The target is holo-[acyl-carrier-protein] synthase from Coprothermobacter: MVIRGVGIDIVSMSRFEKVYAKHGQRFIAEFFAEEEQSMPLASLAARFAAKEAVKKALNTPSILFKNIVIGSPAREAKIVGQEIQGRVWVSISHEKDNAVAIAIWEAD

We start from this nanobody, numbered sequentially along its chain: QLQLVESGGGLVQAGGSMRLSCAASGTISANIVGWHRQAPGKQRELVAKIFLASTDYDDSVKGRFTISRDNTKNTVYLQMNSLKVEDTAVYYCAAEDLLHDKRTYWGQGTQVTVSS

The predicted pose of the binder on its target:
């Protein structure tokens, strides 16, 4: 088992909320799987950061955001519609308006 | 580091049509993607932009130009119909990140020349 990649991302929760205010549920549906969409906006913003971190860790920028599903609690990510080797771990932290997420890709 | 590559420019007669493509090196669904143009001696100006299903156009091109995107190909298009000599410019693709930094990523540009 080895670390194959690491990603990190930071998102402003207030900026995320402004984009939602302008574009509504269409914005949420573009970036989140159906089972994720009912979460509070602050949680969605943090999970967006986690999805960005996952894309960086896998070095696969073409993966659609809604196909990256962050578990509850946010500890692991699953990629829908593609098989990946190993596992992708995630961790989220908040400070004031910012959510920070790290992703670690482990595989044999 | 997102990279943008424009294609589809060239020479066209007035009244004609042309389609520009902007291929991105990664997912651009989280970006406002726009086409800008710069005519000789003029400042670069926004022509059209798209985010999700929302589009916006400069008045000079409304009804003639259509911006669209294909997220599975990470590509944004500009369909230009009823071209006029005044549409002659270098056309640039740009992607603005809404949710992170506000840095704009630019392509190299493609020349569109409309002859009378």
């Amino acid at each position: 088992m080895v670390i194959r990649g690491v990603g990190i991302d930071i998102v402003s929760m207030s900026r995320f909320e402004k984009v939602y205010a302008k574009h509504g549920q269409r914005f949420i549906a573009e970036f989140f799987a159906e089972e994720e969409q009912s979460m509070p906006l602050a949680s969605l913003a943090a999970r967006f950061a986690a999805k960005e971190a996952v894309k960086k860790a896998l070095n696969t920028p073409s993966i659609l955001f809604k196909n990256i599903v962050i578990g509850s609690p946010a500890r692991e990510a699953k990629i829908v519609g593609q098989e990946i080797q190993g596992r992708v771990w995630v961790s989220i932290s908040h400070e004031k308006d910012n959510a920070v997420a790290i992703a670690i890709w482990e595989a044999d | 580091q997102l990279q943008l590559v424009e294609s589809g420019g060239g020479l066209v007669q007035a009244g004609g049509s042309m389609r520009l493509s902007c291929a991105a090196s990664g997912t651009i669904s989280a970006n406002i993607v726009g086409w800008h143009r710069q005519a000789p001696g003029k400042q670069r100006e926004l022509v059209a932009k798209i985010f999700l299903a929302s589009t916006d156009y400069d008045d000079s091109v409304k009804g003639r130009f259509t911006i669209s995107r294909d997220n599975t190909k990470n590509t944004v298009y500009l369909q230009m119909n009823s071209l006029k000599v005044e549409d002659t410019a270098v056309y640039y693709c740009a992607a603005e990140d809404l949710l992170h930094d506000k840095r704009t990523y630019w392509g190299q540009g493609t020349q569109v020349t409309v002859s009378s």

Every structure and every change in binding that follows is a computational prediction, not a measurement.

## Step 1: L52H

Let's begin in the binder's CDR2, with the mutation L52H. The leucine lies against target residues H23, R26, F27, E30 and F31, in a helical part of the surface.

Histidine is predicted to diminish binding sharply, so the starting design remains our best so far, the incumbent. The model cannot place the mutant reliably, which leaves no new contacts to inspect. A polar ring is probably a poor substitute for leucine beside two target phenylalanines.

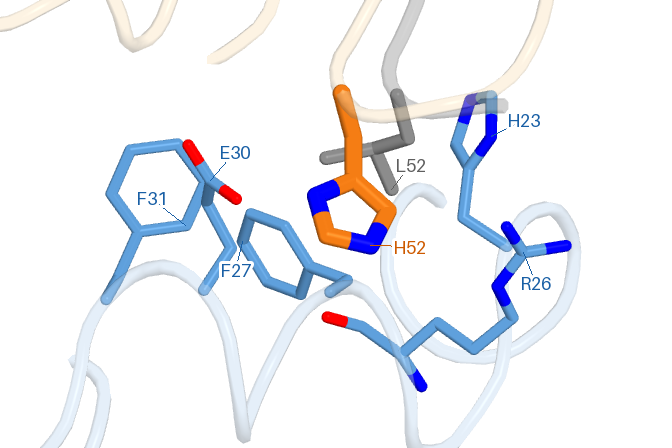
L52H beside target H23, R26, F27, E30 and F31, with the old side chain gray, the new one orange and the target residues blue. Dashes in these pictures mark polar contacts in a single prediction; the discussion ignores those that don't recur across predictions.

## Step 2: S29L

Over in CDR1, S29L replaces a small serine that rests against target F31.

This design scores below the incumbent. The leucine still touches F31 but finds no new partner, while binder T27 loses its hydrogen bonds to target K55 and the backbone of P61. Leucine often suits an aromatic neighbour, but here its bulk may nudge the loop out of position.

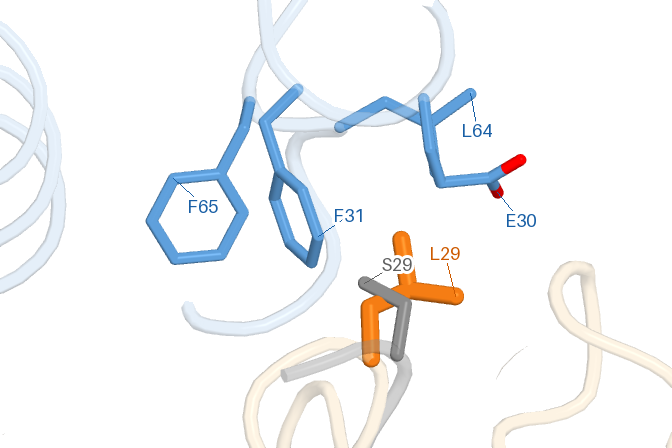
S29L among target residues E30, F31, L64 and F65.

## Step 3: S54D

Next comes S54D, at a CDR2 serine that only grazes target H23.

Predicted binding is essentially unchanged, and we keep the serine. Yet the aspartate lies against H23, hydrogen-bonds to it and forms a salt bridge with target R26. Why no gain? Perhaps the cost of pulling water away from these charged groups cancels what their pairing earns.

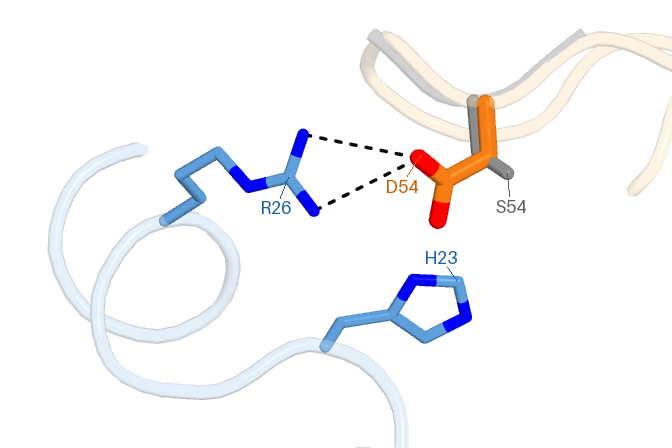
S54D next to target H23 and R26.

## Step 4: F51T

Staying in CDR2, F51T removes an aromatic ring that leans on target V19 and H23.

By the model, the mutant is far less likely to bind, and we set it aside. No trustworthy arrangement of the complex emerges. Threonine is short and partly polar, so it presumably cannot cover the stretch of helix that the ring covers.

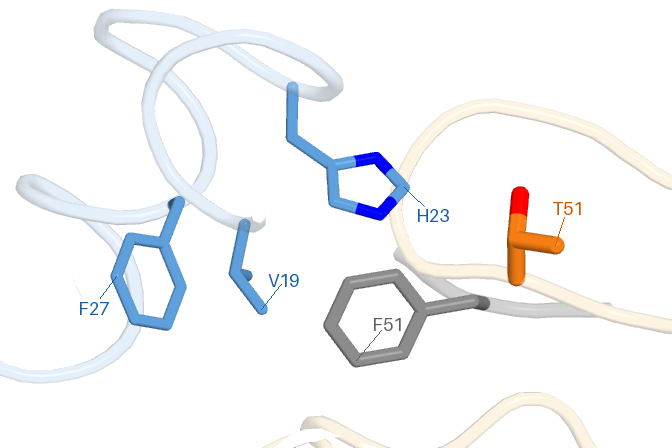
F51T with target V19, H23 and F27.

## Step 5: L99S

Now to CDR3 and L99S. This leucine nestles among target F16, V19, F27 and F48, and its backbone hydrogen-bonds to target R15.

Serine is predicted to diminish binding, so leucine stays. The new residue merely brushes target D9, I10 and R15, and the binder's framework residues R69 and N71 lose their polar links to target E30. The likely problem is that a hydrophobic pocket is left unfilled.

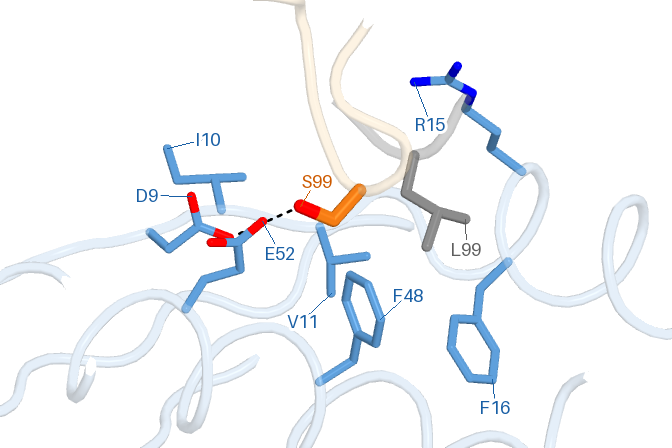
L99S near target D9, I10, R15, F16 and F48.

## Step 6: T27Q

T27Q lengthens a polar side chain in CDR1. The threonine touches target K55 and F65, and hydrogen-bonds to K55 and the backbone of target P61.

The result scores about level with the incumbent, which we retain. Glutamine instead contacts target L64 and hydrogen-bonds to the backbone of F65. Meanwhile, target E30 gains a hydrogen bond from binder S29 and loses its links to binder R69 and N71. This looks like an even trade of contacts.

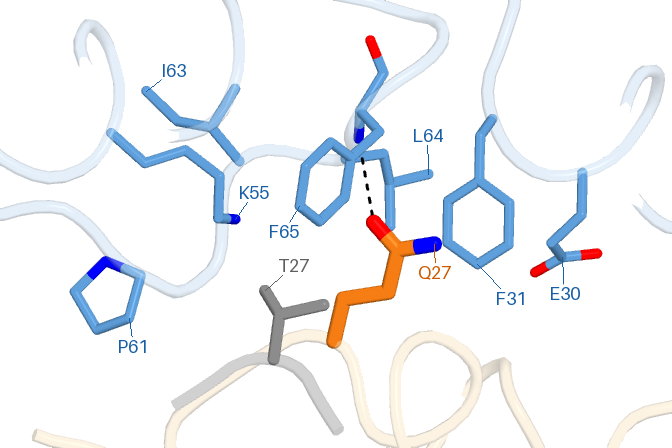
T27Q alongside target K55, P61, L64 and F65.

## Step 7: L52P

With L52P we return to the CDR2 leucine that spans target H23, R26, F27, E30 and F31.

The model finds this version less likely to bind, and it is dropped. Proline reaches only E30 and F31 of that group. The nanobody shifts on the target, and binder T27 loses its hydrogen bonds. Proline's short reach and constrained backbone could both contribute, which suggests that being nonpolar is not enough here.

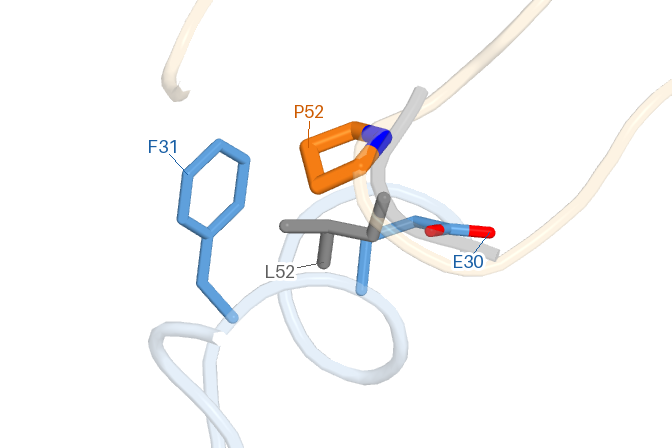
L52P at target E30 and F31, with the old binder overlaid on the new pose.

## Step 8: L99D

L99D puts a negative charge in CDR3, where leucine meets target F16, V19, F27 and F48.

It scores far below the incumbent. The model settles on no dependable binding mode, so we can only reason from chemistry. Burying a carboxylate among nonpolar side chains is costly, and the nearby target acids D9 and E52 may repel it as well.

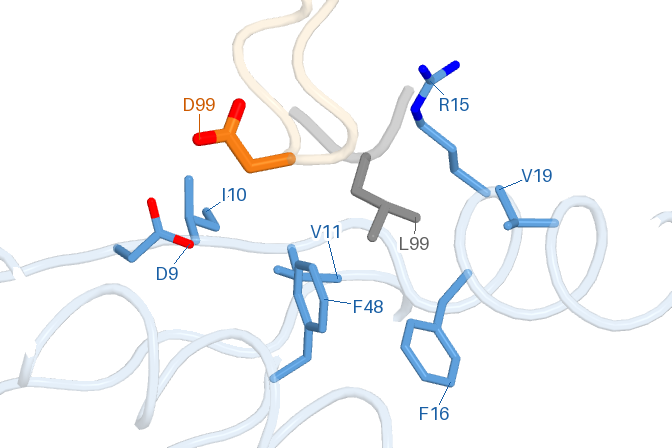
L99D with target D9, R15, F16, V19 and F48.

## Step 9: A30G

A30G takes a single methyl group off CDR1, at an alanine in contact with target F31.

The mutation is predicted to diminish binding, and alanine is kept. The mutant's placement is too uncertain for us to read its contacts. Glycine plausibly costs a small hydrophobic contact while also making the loop more flexible.

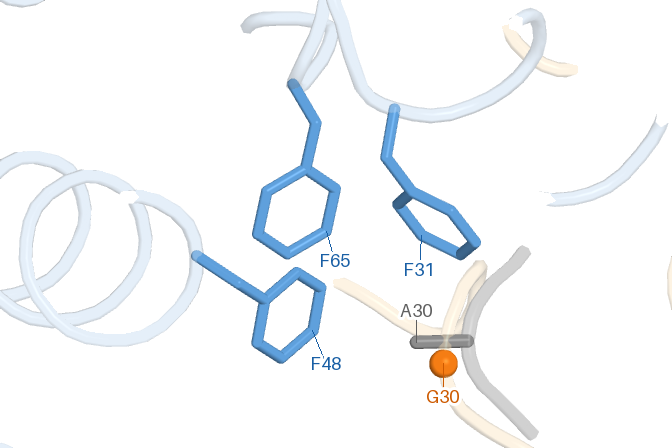
A30G facing target F31, F48 and F65.

## Step 10: H100P

Now consider H100P in CDR3. The histidine touches target D9 and E52, hydrogen-bonds to D9, and uses its backbone to hydrogen-bond to target R15.

Proline leaves the design less likely to bind, by the model, so the incumbent stands. It makes no lasting contact with the target, and binder R69 and N71 let go of target E30. Proline has no hydrogen-bond donor, which probably makes it ill suited to this acidic patch.

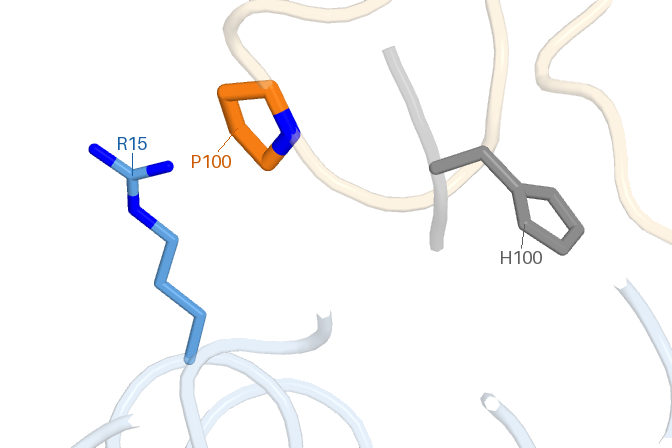
H100P near target R15, with the old binder superimposed on the new pose.

## Step 11: L99F

L99F brings an aromatic ring to the CDR3 position surrounded by target F16, V19, F27 and F48.

This is predicted to boost binding, and the mutant becomes the incumbent. Phenylalanine keeps those neighbours, and its backbone now hydrogen-bonds to the backbone of target S12, in place of the bond to R15. Binder H100 loses touch with target E52. The larger ring likely fills this phenylalanine-rich pocket more completely than leucine does.

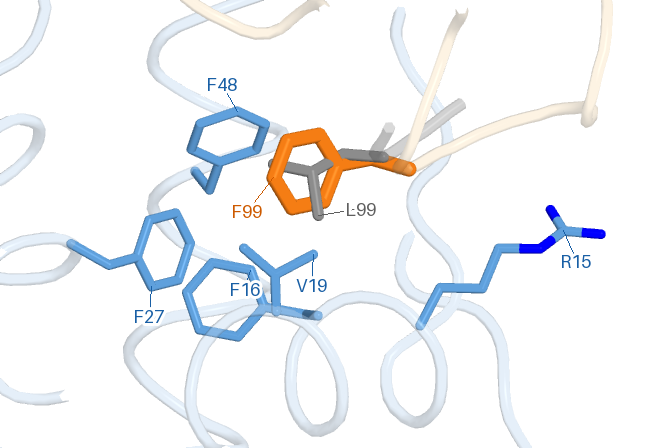
L99F among target R15, F16, V19, F27 and F48.

## Step 12: A30G with F99 in place

A30G comes up again, this time on top of L99F. In this background, the CDR1 alanine touches both F31 and F65 of the target.

The glycine version scores far below the new incumbent. It hardly reaches F31, and binder T27 comes away from target K55, though it gains a backbone hydrogen bond with target P61. Glycine fares badly in both backgrounds, suggesting that the methyl group helps seat CDR1 against the aromatic surface.

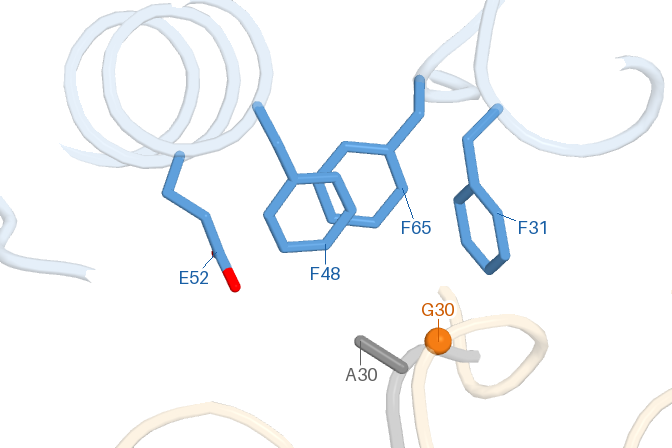
A30G beside target F31, F48, E52 and F65.

## Step 13: F99E

F99E swaps the CDR3 ring for glutamate, at the position that contacts target F16, V19, F27 and F48.

By the model, this design is much less likely to bind, so phenylalanine stays. Glutamate abandons those neighbours and forms a salt bridge with target K56, but it also presses against the negatively charged target D9 and E52. The salt bridge apparently cannot pay for both the repulsion and the vacated pocket.

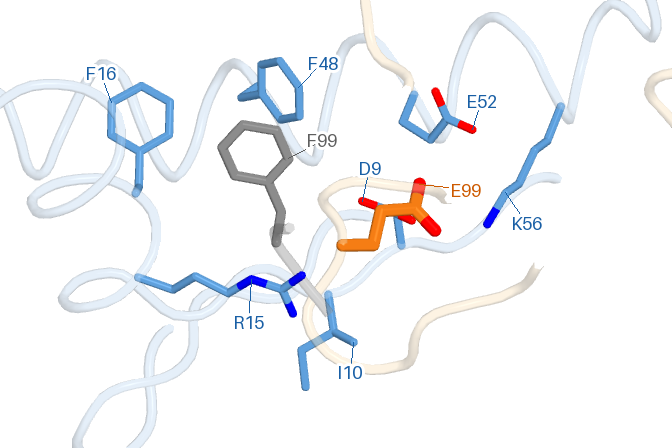
F99E with target D9, F16, F48, E52 and K56.

## Step 14: F99Q

F99Q tries glutamine, similar to glutamate in shape but neutral, in place of the same ring between target F16, V19, F27 and F48.

It scores below the incumbent, though the drop is smaller than with glutamate. Its only contact is a backbone hydrogen bond to target R15. Taking the variants together, we can infer that losing hydrophobic contact at binder position 99 is costly, and that a negative charge adds to the cost.

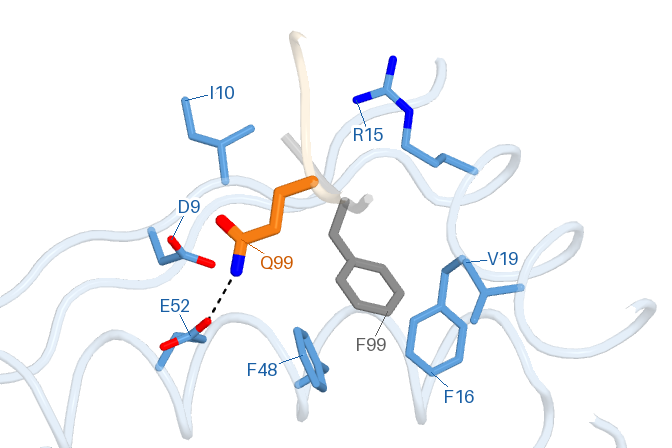
F99Q near target R15, F16, V19 and F48.

## Step 15: H100R

One residue along CDR3, we have H100R. In the incumbent, the histidine lies against target D9 and hydrogen-bonds to it and to the backbone of target I10, while its own backbone bonds to target R15.

Arginine is predicted to boost binding, and we carry it forward, making the incumbent L99F/H100R. It forms a salt bridge with D9, rests against I10, and preserves the hydrogen bonds to I10 and R15. A full positive charge probably complements the aspartate better than a mostly neutral histidine can.

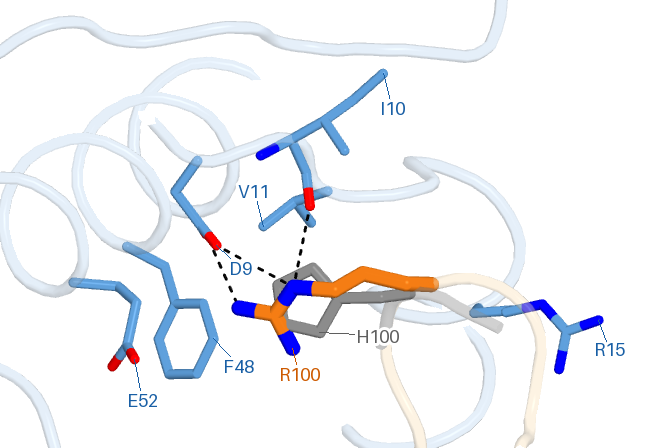
H100R alongside target D9, I10, R15 and E52.

## Step 16: L98D

L98D changes another CDR3 residue, a leucine whose partner is target V19.

The model rates the mutant less likely to bind, and it goes no further. Aspartate only skims target R15 and V19, forming no salt bridge despite the nearby arginine. It seems to give up a useful hydrophobic contact for little in return.

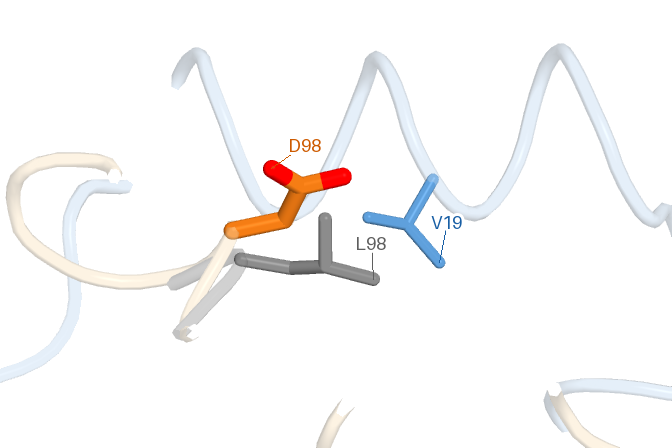
L98D next to target V19.

## Step 17: L52I

Back in CDR2, L52I moves the branch point of the side chain without changing its size. In the current incumbent, the leucine contacts target H23, F27, E30 and F31.

Isoleucine scores above the incumbent and is adopted. It holds those contacts and also reaches target R26, as leucine does in the starting design. Its shape may fit this helical surface more snugly, although so small a change in contacts does not fully explain the gain.

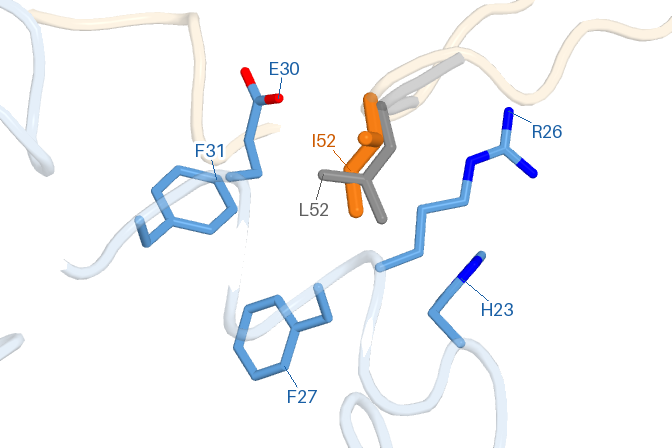
L52I among target H23, R26, F27, E30 and F31.

## What this target wants

The best design overall is L52I/L99F/H100R, which by the model is far more likely to bind than the starting nanobody.

Here is its sequence: QLQLVESGGGLVQAGGSMRLSCAASGTISANIVGWHRQAPGKQRELVAKIFIASTDYDDSVKGRFTISRDNTKNTVYLQMNSLKVEDTAVYYCAAEDLFRDKRTYWGQGTQVTVSS

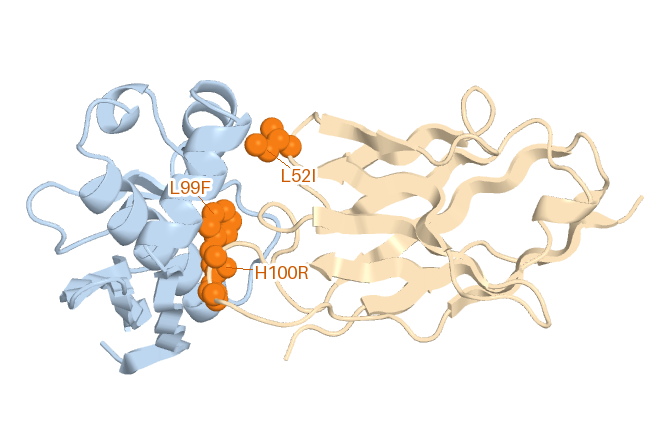
The whole final complex, with the target pale blue, the binder pale orange and the side chains of L52I/L99F/H100R as orange spheres.

So what should we take away? The predictions favor a hydrophobic core built from CDR2 and CDR3. Binder position 99 does best with a large aromatic side chain among target F16, V19, F27 and F48. Binder position 52 prefers a branched aliphatic one across the target surface from H23 to F31, with isoleucine the best of those tried. Binder F51 and L98 add nonpolar cover around target V19, and binder A30 supplies a methyl group against target F31, F48 and F65.

Beside that core, the model favors arginine at binder position 100, paired with target D9. The framework also takes part, with binder N71, T72 and N74 meeting target E30, L64 and P61 respectively, though no mutation tests their worth. New polar contacts from binder positions 27 and 54 bring no predicted gain.

The predictions argue against polar replacements in the core, above all an acid at binder position 99, threonine at 51 or histidine at 52. They also disfavor proline at binder positions 52 and 100, glycine at 30 and the bulk of leucine at 29.